Target, bacterial ferrous iron transport protein A: MLRPLSDLKSGERGIVRELQGGRRLAARLAGLGLTPGALVGVVHNYGRGPLTVAVLHTRVALGLGQAARVLVETTEAER

Starting antibody Fv: VH: EVQLVQSGAEVKKPGESLRISCKGSGYNFAYSAIEWVRQMPGKGLEWMGDIDVYDSEITYSPSFQGHVTISADKSISTAYLQWSSLKASDTAMYYCARPTLSIGYGLAYWGQGTLVTVSS VL: DIVMTQTPLSLPVTPGEPASISCKSSQSFPNDYYEKYSLTWYLQKPGQSPQLLIYWISNRASGVPDRFSGSGSGTDFTLKISRVEAEDVGVYYCQNSSPNSLTFGQGTKLEIK

Predicted structure:
């Protein structure tokens, strides 16, 4: 049900449900809009290196380790 | 089932070194964090510091900075708390705990505690 | 540093009666989920590790009876037990968290009189 954000392909979207890790990671990600309930879309994921994601009205780069610790619920939208 | 199992009780003398451990199971330890909490005899809970296991980012309470060392070995799902030179005032129960974001970083999972006694 | 001040420090209660524990912080808690502090309550029963009761001010942890409730805002927070039972004996701690620290209150020892 929940998938790591790093496992989503380009064009896939999900709703943030959980962050693994500590409070400092959570604070950094919250500053980017990655909070529980937020809709996040993967813009670029080439399988290695940072992901580019869309959150709110902005694009942000996430390290692979950061994205791997963001757990999302994927929507029923086609992807 | 999420579990944190700590190493056994220790009896030490002032000046000796010590490393105690906290082994996590039932979850992805390598992607998680461990908090350390001290409870002196008859006293309340005191946060000592934490480690984000994935990147080894460590934060110490100012009261414990320079006095203890926090570390982890993700290959064996174990976090450590270490003293290079124990004092009698280090006599306390030491807990490890796991924060979980979905519960507001509440500490839902605690180890059983490690009693450290430091006396001459 | 945030200081969390609990009152009372000792709370003798007759079984079946309500109990209330106050926790005051030295700084306000904003509503922002990740950039700000959160308030958590724990119970440490005699001889046991602490156990989570309430997180994010008012949410009961899994398995916590509904006689426990939390409330508050700003700097003032309260834990209430609507009807105290013998199994509720122990020390109650409030706790704030921030990205760089955790701070516990001094504890409130609840005893059956």
């Amino acid at each position: 049900m929940l998938r790591p954000l790093s496992d989503l392909k380009s064009g896939e979207r999900g709703i943030v449900r959980e962050l693994q890790g500590g409070r400092r990671l959570a604070a950094r990600l919250a500053g980017l809009g990655l909070t529980p309930g937020a809709l996040v879309g993967v813009v670029h994921n080439y399988g290695r290196g940072p992901l580019t994601v869309a959150v709110l009205h902005t694009r942000v780069a996430l390290g692979l380790g950061q994205a791997a610790r963001v757990l999302v619920e994927t929507t029923e939208a086609e992807r | 089932e999420v579990q944190l199992v700590q190493s056994g009780a220790e009896v030490k003398k002032p000046g000796e070194s010590l490393r105690i451990s906290c082994k996590g199971s039932g979850y992805n330890f390598a992607y998680s964090a461990i908090e350390w909490v001290r409870q002196m005899p008859g006293k309340g809970l005191e946060w000592m510091g934490d480690i984000d296991v994935y990147d080894s980012e460590i934060t110490y309470s100012p009261s414990f900075q320079g006095h203890v060392t926090i570390s982890a070995d993700k290959s064996i799902s174990t976090a450590y708390l270490q003293w290079s030179s124990l004092k009698a005032s280090d006599t306390a129960m030491y807990y490890c705990a796991r924060p979980t974001l979905s519960i507001g970083y509440g500490l839902a999972y605690w180890g059983q505690g490690t009693l450290v006694t430091v006396s001459s | 540093d945030i200081v969390m001040t609990q009152t009372p420090l000792s709370l003798p209660v007759t079984p079946g009666e309500p109990a209330s524990i106050s926790c005051k912080s030295s700084q306000s808690f904003p509503n922002d989920y990740y950039e700000k502090y959160s308030l958590t309550w724990y119970l440490q029963k005699p001889g046991q590790s602490p156990q989570l009761l309430i997180y994010w001010i008012s949410n009961r942890a899994s398995g916590v009876p509904d006689r426990f409730s939390g409330s508050g805002s700003g700097t003032d927070f309260t834990l209430k037990i609507s009807r105290v039972e013998a199994e509720d004996v122990g020390v109650y701690y409030c706790q704030n968290s921030s990205p760089n620290s955790l701070t516990f209150g001094q504890g409130t020892k609840l005893e059956i009189k």

Antibody residues carry the prefix H: (heavy) or L: (light), target residues have none, and numbering is sequential along each chain. The structures were modeled and the binding effects estimated from them, with no experimental testing.

The site covered a loop at Gln20 to Gly22, the strand before it and the helix after it, plus patches around Pro36 and Arg69. In the starting design, the first reference, H:Glu35, H:Asp50, H:Asp52 and H:Glu57 formed salt bridges across Arg23, Arg24, Arg28 and Arg69, while CDR-H3 and CDR-L1 lay against Leu19, Ala26, Ala30 and Pro36.

## Trial 1: CDR-H1, H2 and L1

H:Glu35Met + H:Asp50Gly + L:Glu35Leu was predicted to diminish binding greatly and was discarded. H:Glu35 had paired with Arg23, and H:Asp50 with Arg23 and Arg24, whereas L:Glu35 had no consistent partner. The mutant could not be placed reliably on the target. Stripping negative charge from around Arg23 was a plausible cause, though the mutations were not separated.

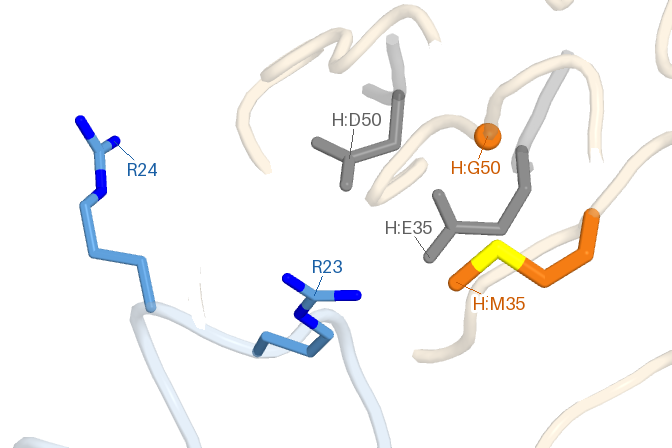
H:Asp50Gly and H:Glu35Met, with old side chains gray, new ones orange, and target Arg23 and Arg24 blue. Here and below, any dashes link polar atoms that lie close in one sampled model; some don't hold up in repeat predictions, and the text doesn't count them.

## Trial 2: CDR-H3, L1 and L3

With H:Leu101Trp + L:Tyr34Phe + L:Leu102Ile, predicted binding improved, and this became the reference. H:Leu101 had touched Leu19 and Ala26; the broader indole spread over Arg17, Glu18, Leu19 and Pro36. L:Phe34 met Pro36 where the tyrosine had met Ala30 and Thr35, and L:Ile102 stayed against Arg23. Covering more of the strand may have helped, but the gain belonged to the set.

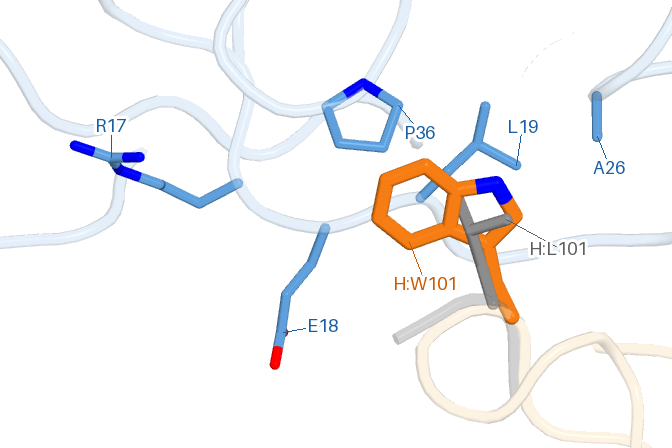
H:Leu101Trp with target Arg17, Glu18, Leu19, Ala26 and Pro36.

## Trial 3: CDR-H3

H:Pro99Gly + H:Ile103Met was predicted to boost binding, and both mutations were carried forward. The proline had only grazed Arg23, and neither new residue held a target contact. Among other shifts, H:Tyr105 settled against Gly21 and lost a backbone hydrogen bond to Arg23. Glycine allows backbone angles that proline forbids, so the benefit may have come indirectly through loop shape.

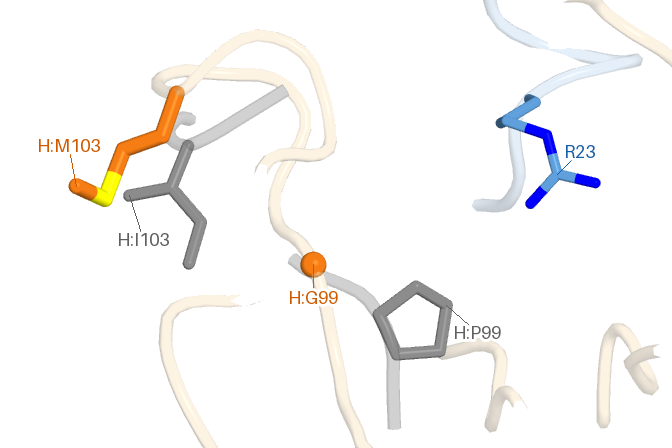
H:Pro99Gly and H:Ile103Met with target Arg23.

## Trial 4: CDR-H2 and L3

After H:Asp50Ala + H:Tyr54Pro + L:Ser101Ala, predicted affinity fell, so the reference stood. H:Ala50 gave up the salt bridges to Arg23 and Arg24, and H:Thr59 lost its hydrogen bond to Arg24. H:Pro54 still touched Arg69, while L:Ala101 gained a backbone hydrogen bond to Arg23. The lost polar contacts or a proline constraining CDR-H2 could have been responsible.

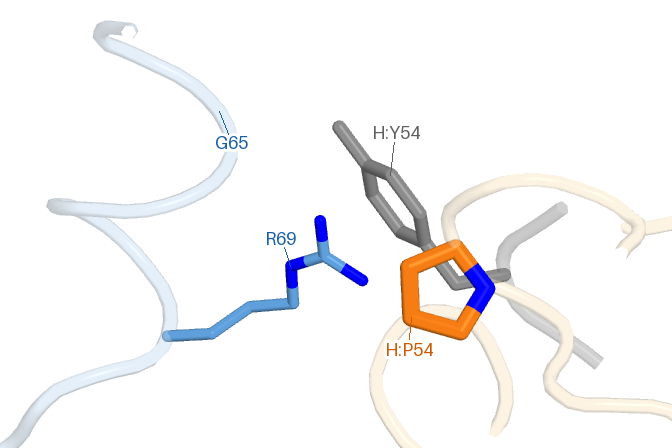
H:Tyr54Pro with target Gly65 and Arg69.

## Trial 5: CDR-H2, H3 and L3

H:Tyr54Asn + H:Trp101Met + L:Ser98Asn gave weaker predicted binding and was dropped. Methionine kept Glu18, Leu19 and Pro36 and added a backbone hydrogen bond to Glu18, but no longer reached Val16, Arg17 or Thr35. H:Asn54 and L:Asn98 preserved the contacts with Arg69 and Arg23, respectively. Reduced strand coverage was one possible explanation.

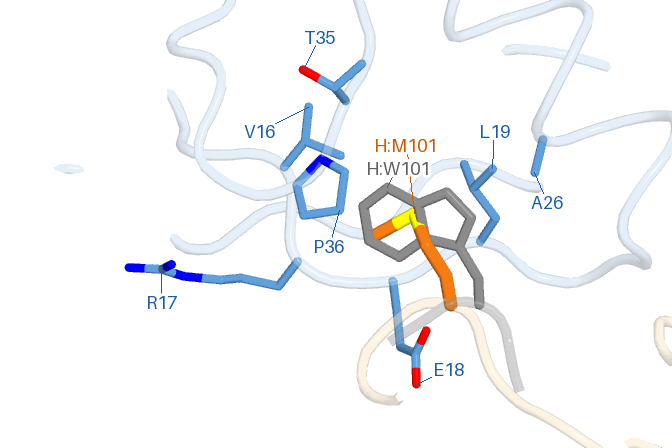
H:Trp101Met with target Val16 to Leu19, Thr35 and Pro36.

## Trial 6: CDR-H2

H:Asp50Ser alone left predicted binding essentially unchanged and was not adopted. A hydrogen bond to Arg23 replaced the salt bridges, and H:Thr59 again let go of Arg24. The charge here appeared dispensable, perhaps because H:Glu35 and H:Glu57 still paired with those arginines.

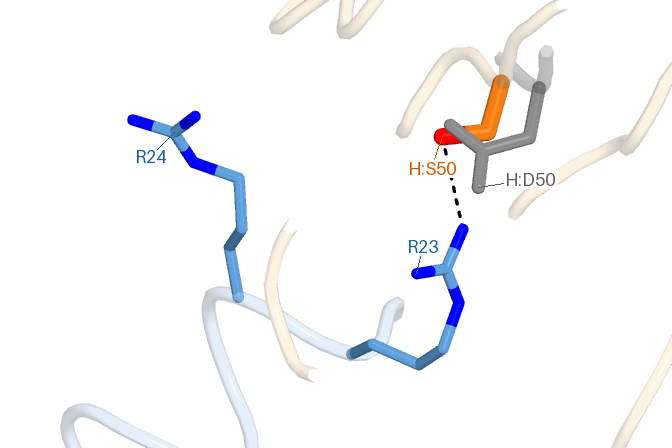
H:Asp50Ser with target Arg23 and Arg24.

## Trial 7: CDR-H3 and L3

For H:Tyr105Phe + L:Ser97Gly + L:Ser101Phe, predicted affinity held about level, and the reference was kept. Lacking the hydroxyl, H:Phe105 lost the hydrogen bonds to the Gly21 and Gly22 backbone, yet its ring stayed on Gly22, Arg23 and Ala26. L:Gly97 lost a marginal touch on Arg23, while L:Phe101 gained a backbone hydrogen bond to it. Either the hydroxyl mattered little or its loss was offset.

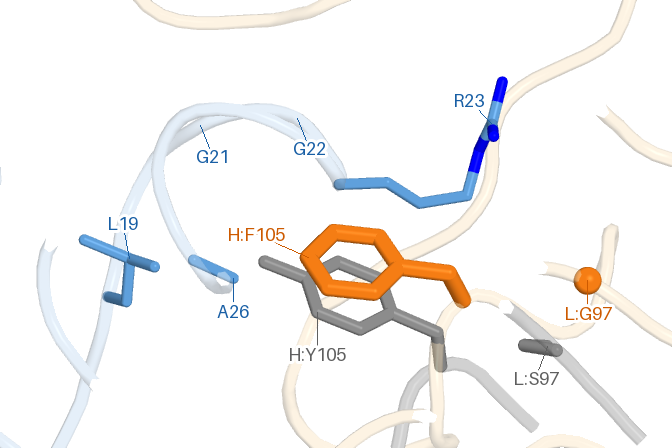
H:Tyr105Phe and L:Ser97Gly with target Gly21, Gly22, Arg23 and Ala26.

## Trial 8: CDR-H3

The reversion H:Trp101Leu reduced predicted binding, so tryptophan stayed. Leucine packed against only Leu19 and Pro36, and L:Tyr33 slipped off Pro36. New backbone hydrogen bonds from H:Leu101 and H:Ser102 to Glu18 did not make up the difference. This isolated tryptophan's advantage over leucine, which probably came from its wide, flat face lying along the strand.

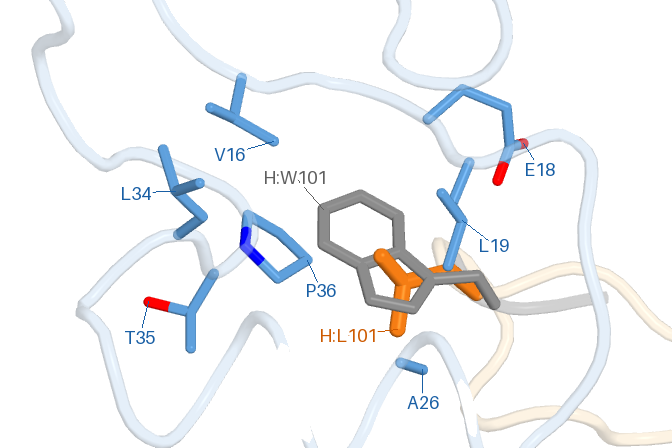
H:Trp101Leu with target Val16, Glu18, Leu19, Thr35 and Pro36.

## Trial 9: CDR-H2

H:Asp50Gly + H:Tyr54Phe made no clear difference to predicted binding and was not retained. Phenylalanine rested on Arg69 as tyrosine had. Glycine abandoned the salt bridges, but L:Pro99 and L:Ser101 picked up backbone hydrogen bonds to Arg23, possibly compensating. This tolerance cast suspicion on H:Glu35Met in trial 1, alone or together with the loss of H:Asp50, although the background differed.

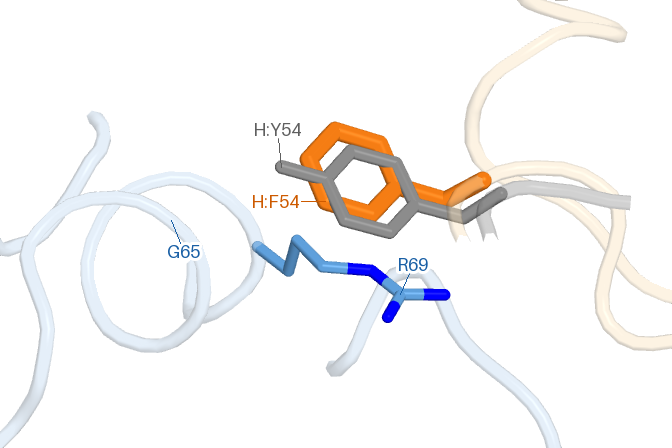
H:Tyr54Phe with target Gly65 and Arg69.

## Trial 10: CDR-H1 and L3

With H:Tyr31Asn + L:Asn100Thr + L:Ser101Thr, predicted binding was about the same, leaving the reference in place. H:Asn31 hydrogen-bonded to Gln20 instead of packing against it, kept Arg69 and lost the backbone bond with Gly21. L:Thr100 remained peripheral, and L:Thr101 added a backbone hydrogen bond to Arg23. An amide seemed a reasonable partner for the glutamine.

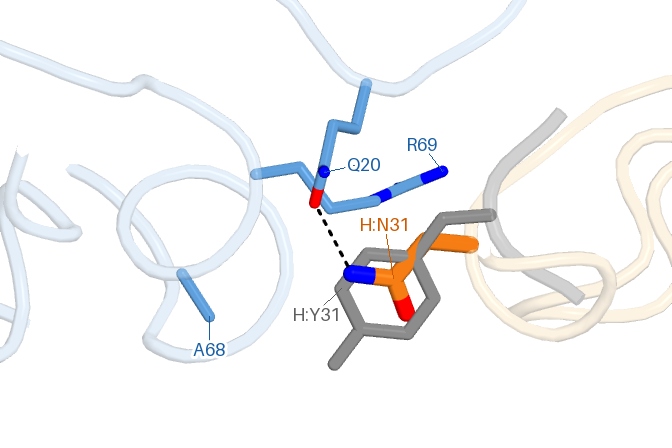
H:Tyr31Asn with target Gln20, Ala68 and Arg69.

## Trial 11: CDR-H3 and L1

H:Trp101Val + L:Glu35Ser left predicted affinity roughly unchanged and was not carried forward. Valine touched only Leu19, and L:Ser35, like the glutamate, had no lasting contact. However, L:Phe34 now reached Leu19 and Ala26. A neighboring ring may thus have compensated for the small side chain, or L:Ser35 helped indirectly; size at H:101 was not the whole explanation.

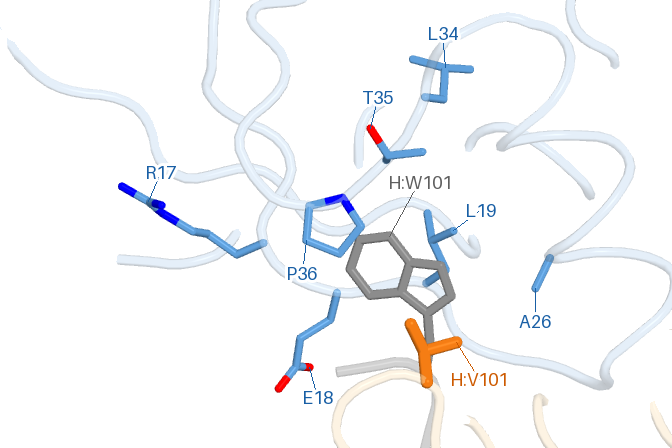
H:Trp101Val with target Arg17 to Leu19, Ala26 and Pro36.

## Trial 12: CDR-H2 and L3

H:Asp50Leu + L:Ser101Tyr was predicted to diminish binding and was set aside. Leucine offered Arg23 nonpolar packing in place of charge pairing, L:Tyr101 made no stable contact, and L:Ser98 lost its backbone hydrogen bond to Arg23. Since serine and glycine had been tolerated at H:50, added bulk near Arg23 from either mutation seemed a likelier cause than lost charge.

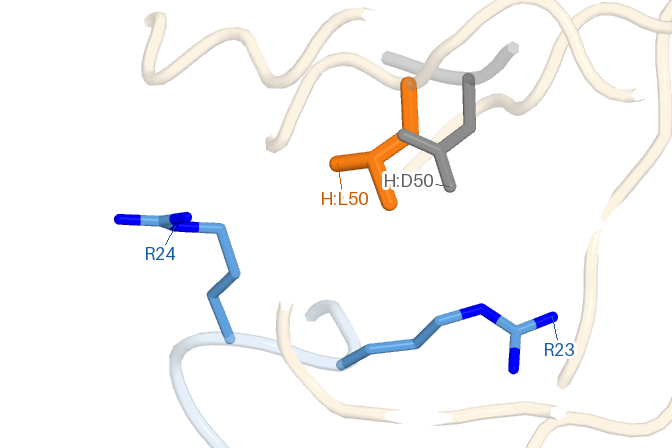
H:Asp50Leu with target Arg23 and Arg24.

## Trial 13: CDR-L1

L:Phe29Leu made predicted binding stronger and entered the reference. Neither side chain had a steady hold on the target. Elsewhere, L:Phe34 gained packing with Pro36, and H:Tyr31 gained Ala68 while losing its backbone bond with Gly21. The contacts did not clearly explain the result, though repacking within CDR-L1 was possible.

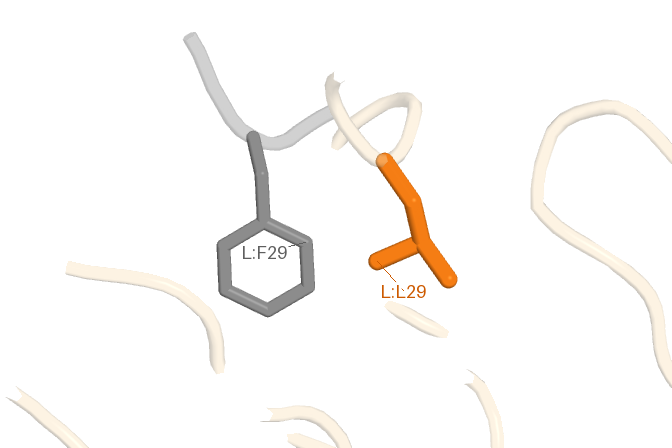
L:Phe29Leu, with the old binder overlaid on the new pose and no target residue close enough to draw.

## Trial 14: CDR-H1 and L3

On introducing H:Ala33Thr + L:Ile102Leu, predicted affinity fell, and neither was kept. H:Thr33 brushed Gly21 as well as Gly22, and L:Leu102 lay against Arg23 as isoleucine had. H:Tyr31 lost Ala68 and L:Tyr33 lost Ala26, although H:Trp101 gained Thr35. Either change in shape might have disturbed the surrounding fit.

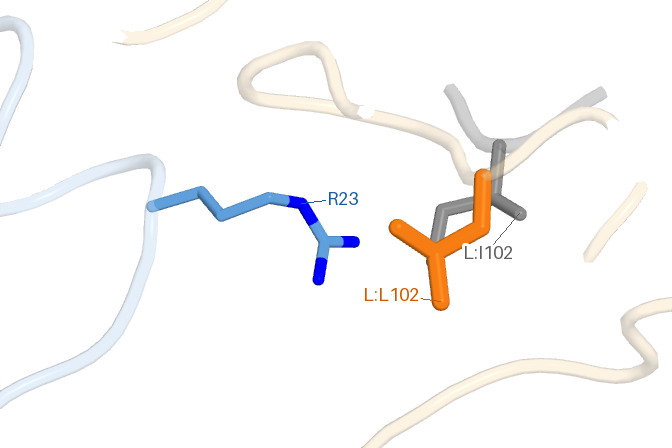
L:Ile102Leu with target Arg23.

## Trial 15: CDR-L2 and L3

L:Ile57Val + L:Asn59Arg + L:Ser101Thr had no appreciable effect on predicted binding, so the reference remained. The CDR-L2 positions had no regular target contact before or after. L:Thr101 preserved serine's hydrogen bond to Arg23, as suited an interaction made through the backbone.

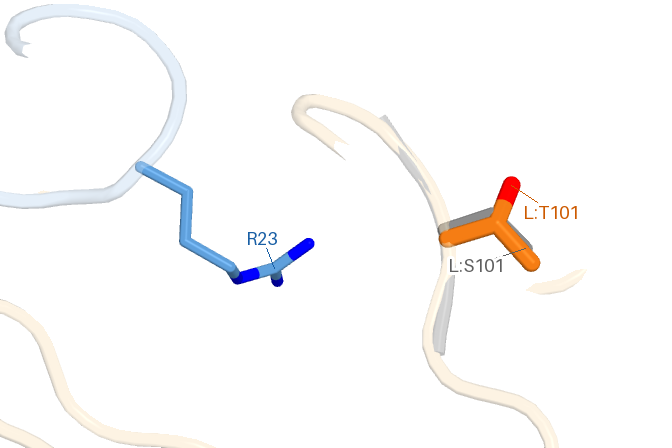
L:Ser101Thr with target Arg23.

The best design was that of trial 13, carrying H:Pro99Gly + H:Leu101Trp + H:Ile103Met + L:Phe29Leu + L:Tyr34Phe + L:Leu102Ile. Its predicted binding was much stronger than the starting design's, with moderate confidence in the modeled interface.

Final design: VH: EVQLVQSGAEVKKPGESLRISCKGSGYNFAYSAIEWVRQMPGKGLEWMGDIDVYDSEITYSPSFQGHVTISADKSISTAYLQWSSLKASDTAMYYCARGTWSMGYGLAYWGQGTLVTVSS VL: DIVMTQTPLSLPVTPGEPASISCKSSQSLPNDYFEKYSLTWYLQKPGQSPQLLIYWISNRASGVPDRFSGSGSGTDFTLKISRVEAEDVGVYYCQNSSPNSITFGQGTKLEIK

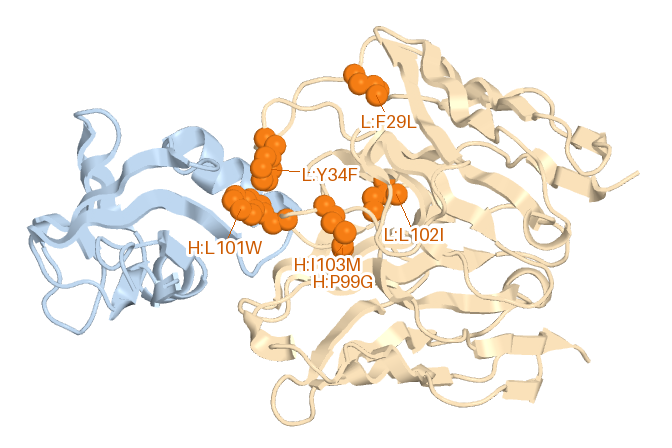
The final complex, with the target pale blue, the binder pale orange and side chains differing from the start as orange spheres.

Overall, the predictions favored acidic side chains facing the target's arginines: H:Glu35 at Arg23, H:Glu57 at Arg24 and Arg28, and H:Asp52 at Arg69, although the last two were never varied. Arg23 was further enclosed by CDR-L3 backbone hydrogen bonds, L:Ile102 and an aromatic ring at H:105, while H:Tyr31 and H:Tyr54 covered Arg69. Over the Val16 to Leu19 strand and Pro36, they favored tryptophan at H:101 over leucine, with valine comparable when accompanied by L:Glu35Ser. Away from direct contact, they favored L:Leu29 and the pair H:Gly99 and H:Met103.

H:50 accepted aspartate, serine or glycine. The changes to avoid, all seen only in combinations, were removing H:Glu35 and H:Asp50 together, alanine or leucine at H:50, nonaromatic residues at H:54, methionine at H:101, and H:Ala33Thr + L:Ile102Leu.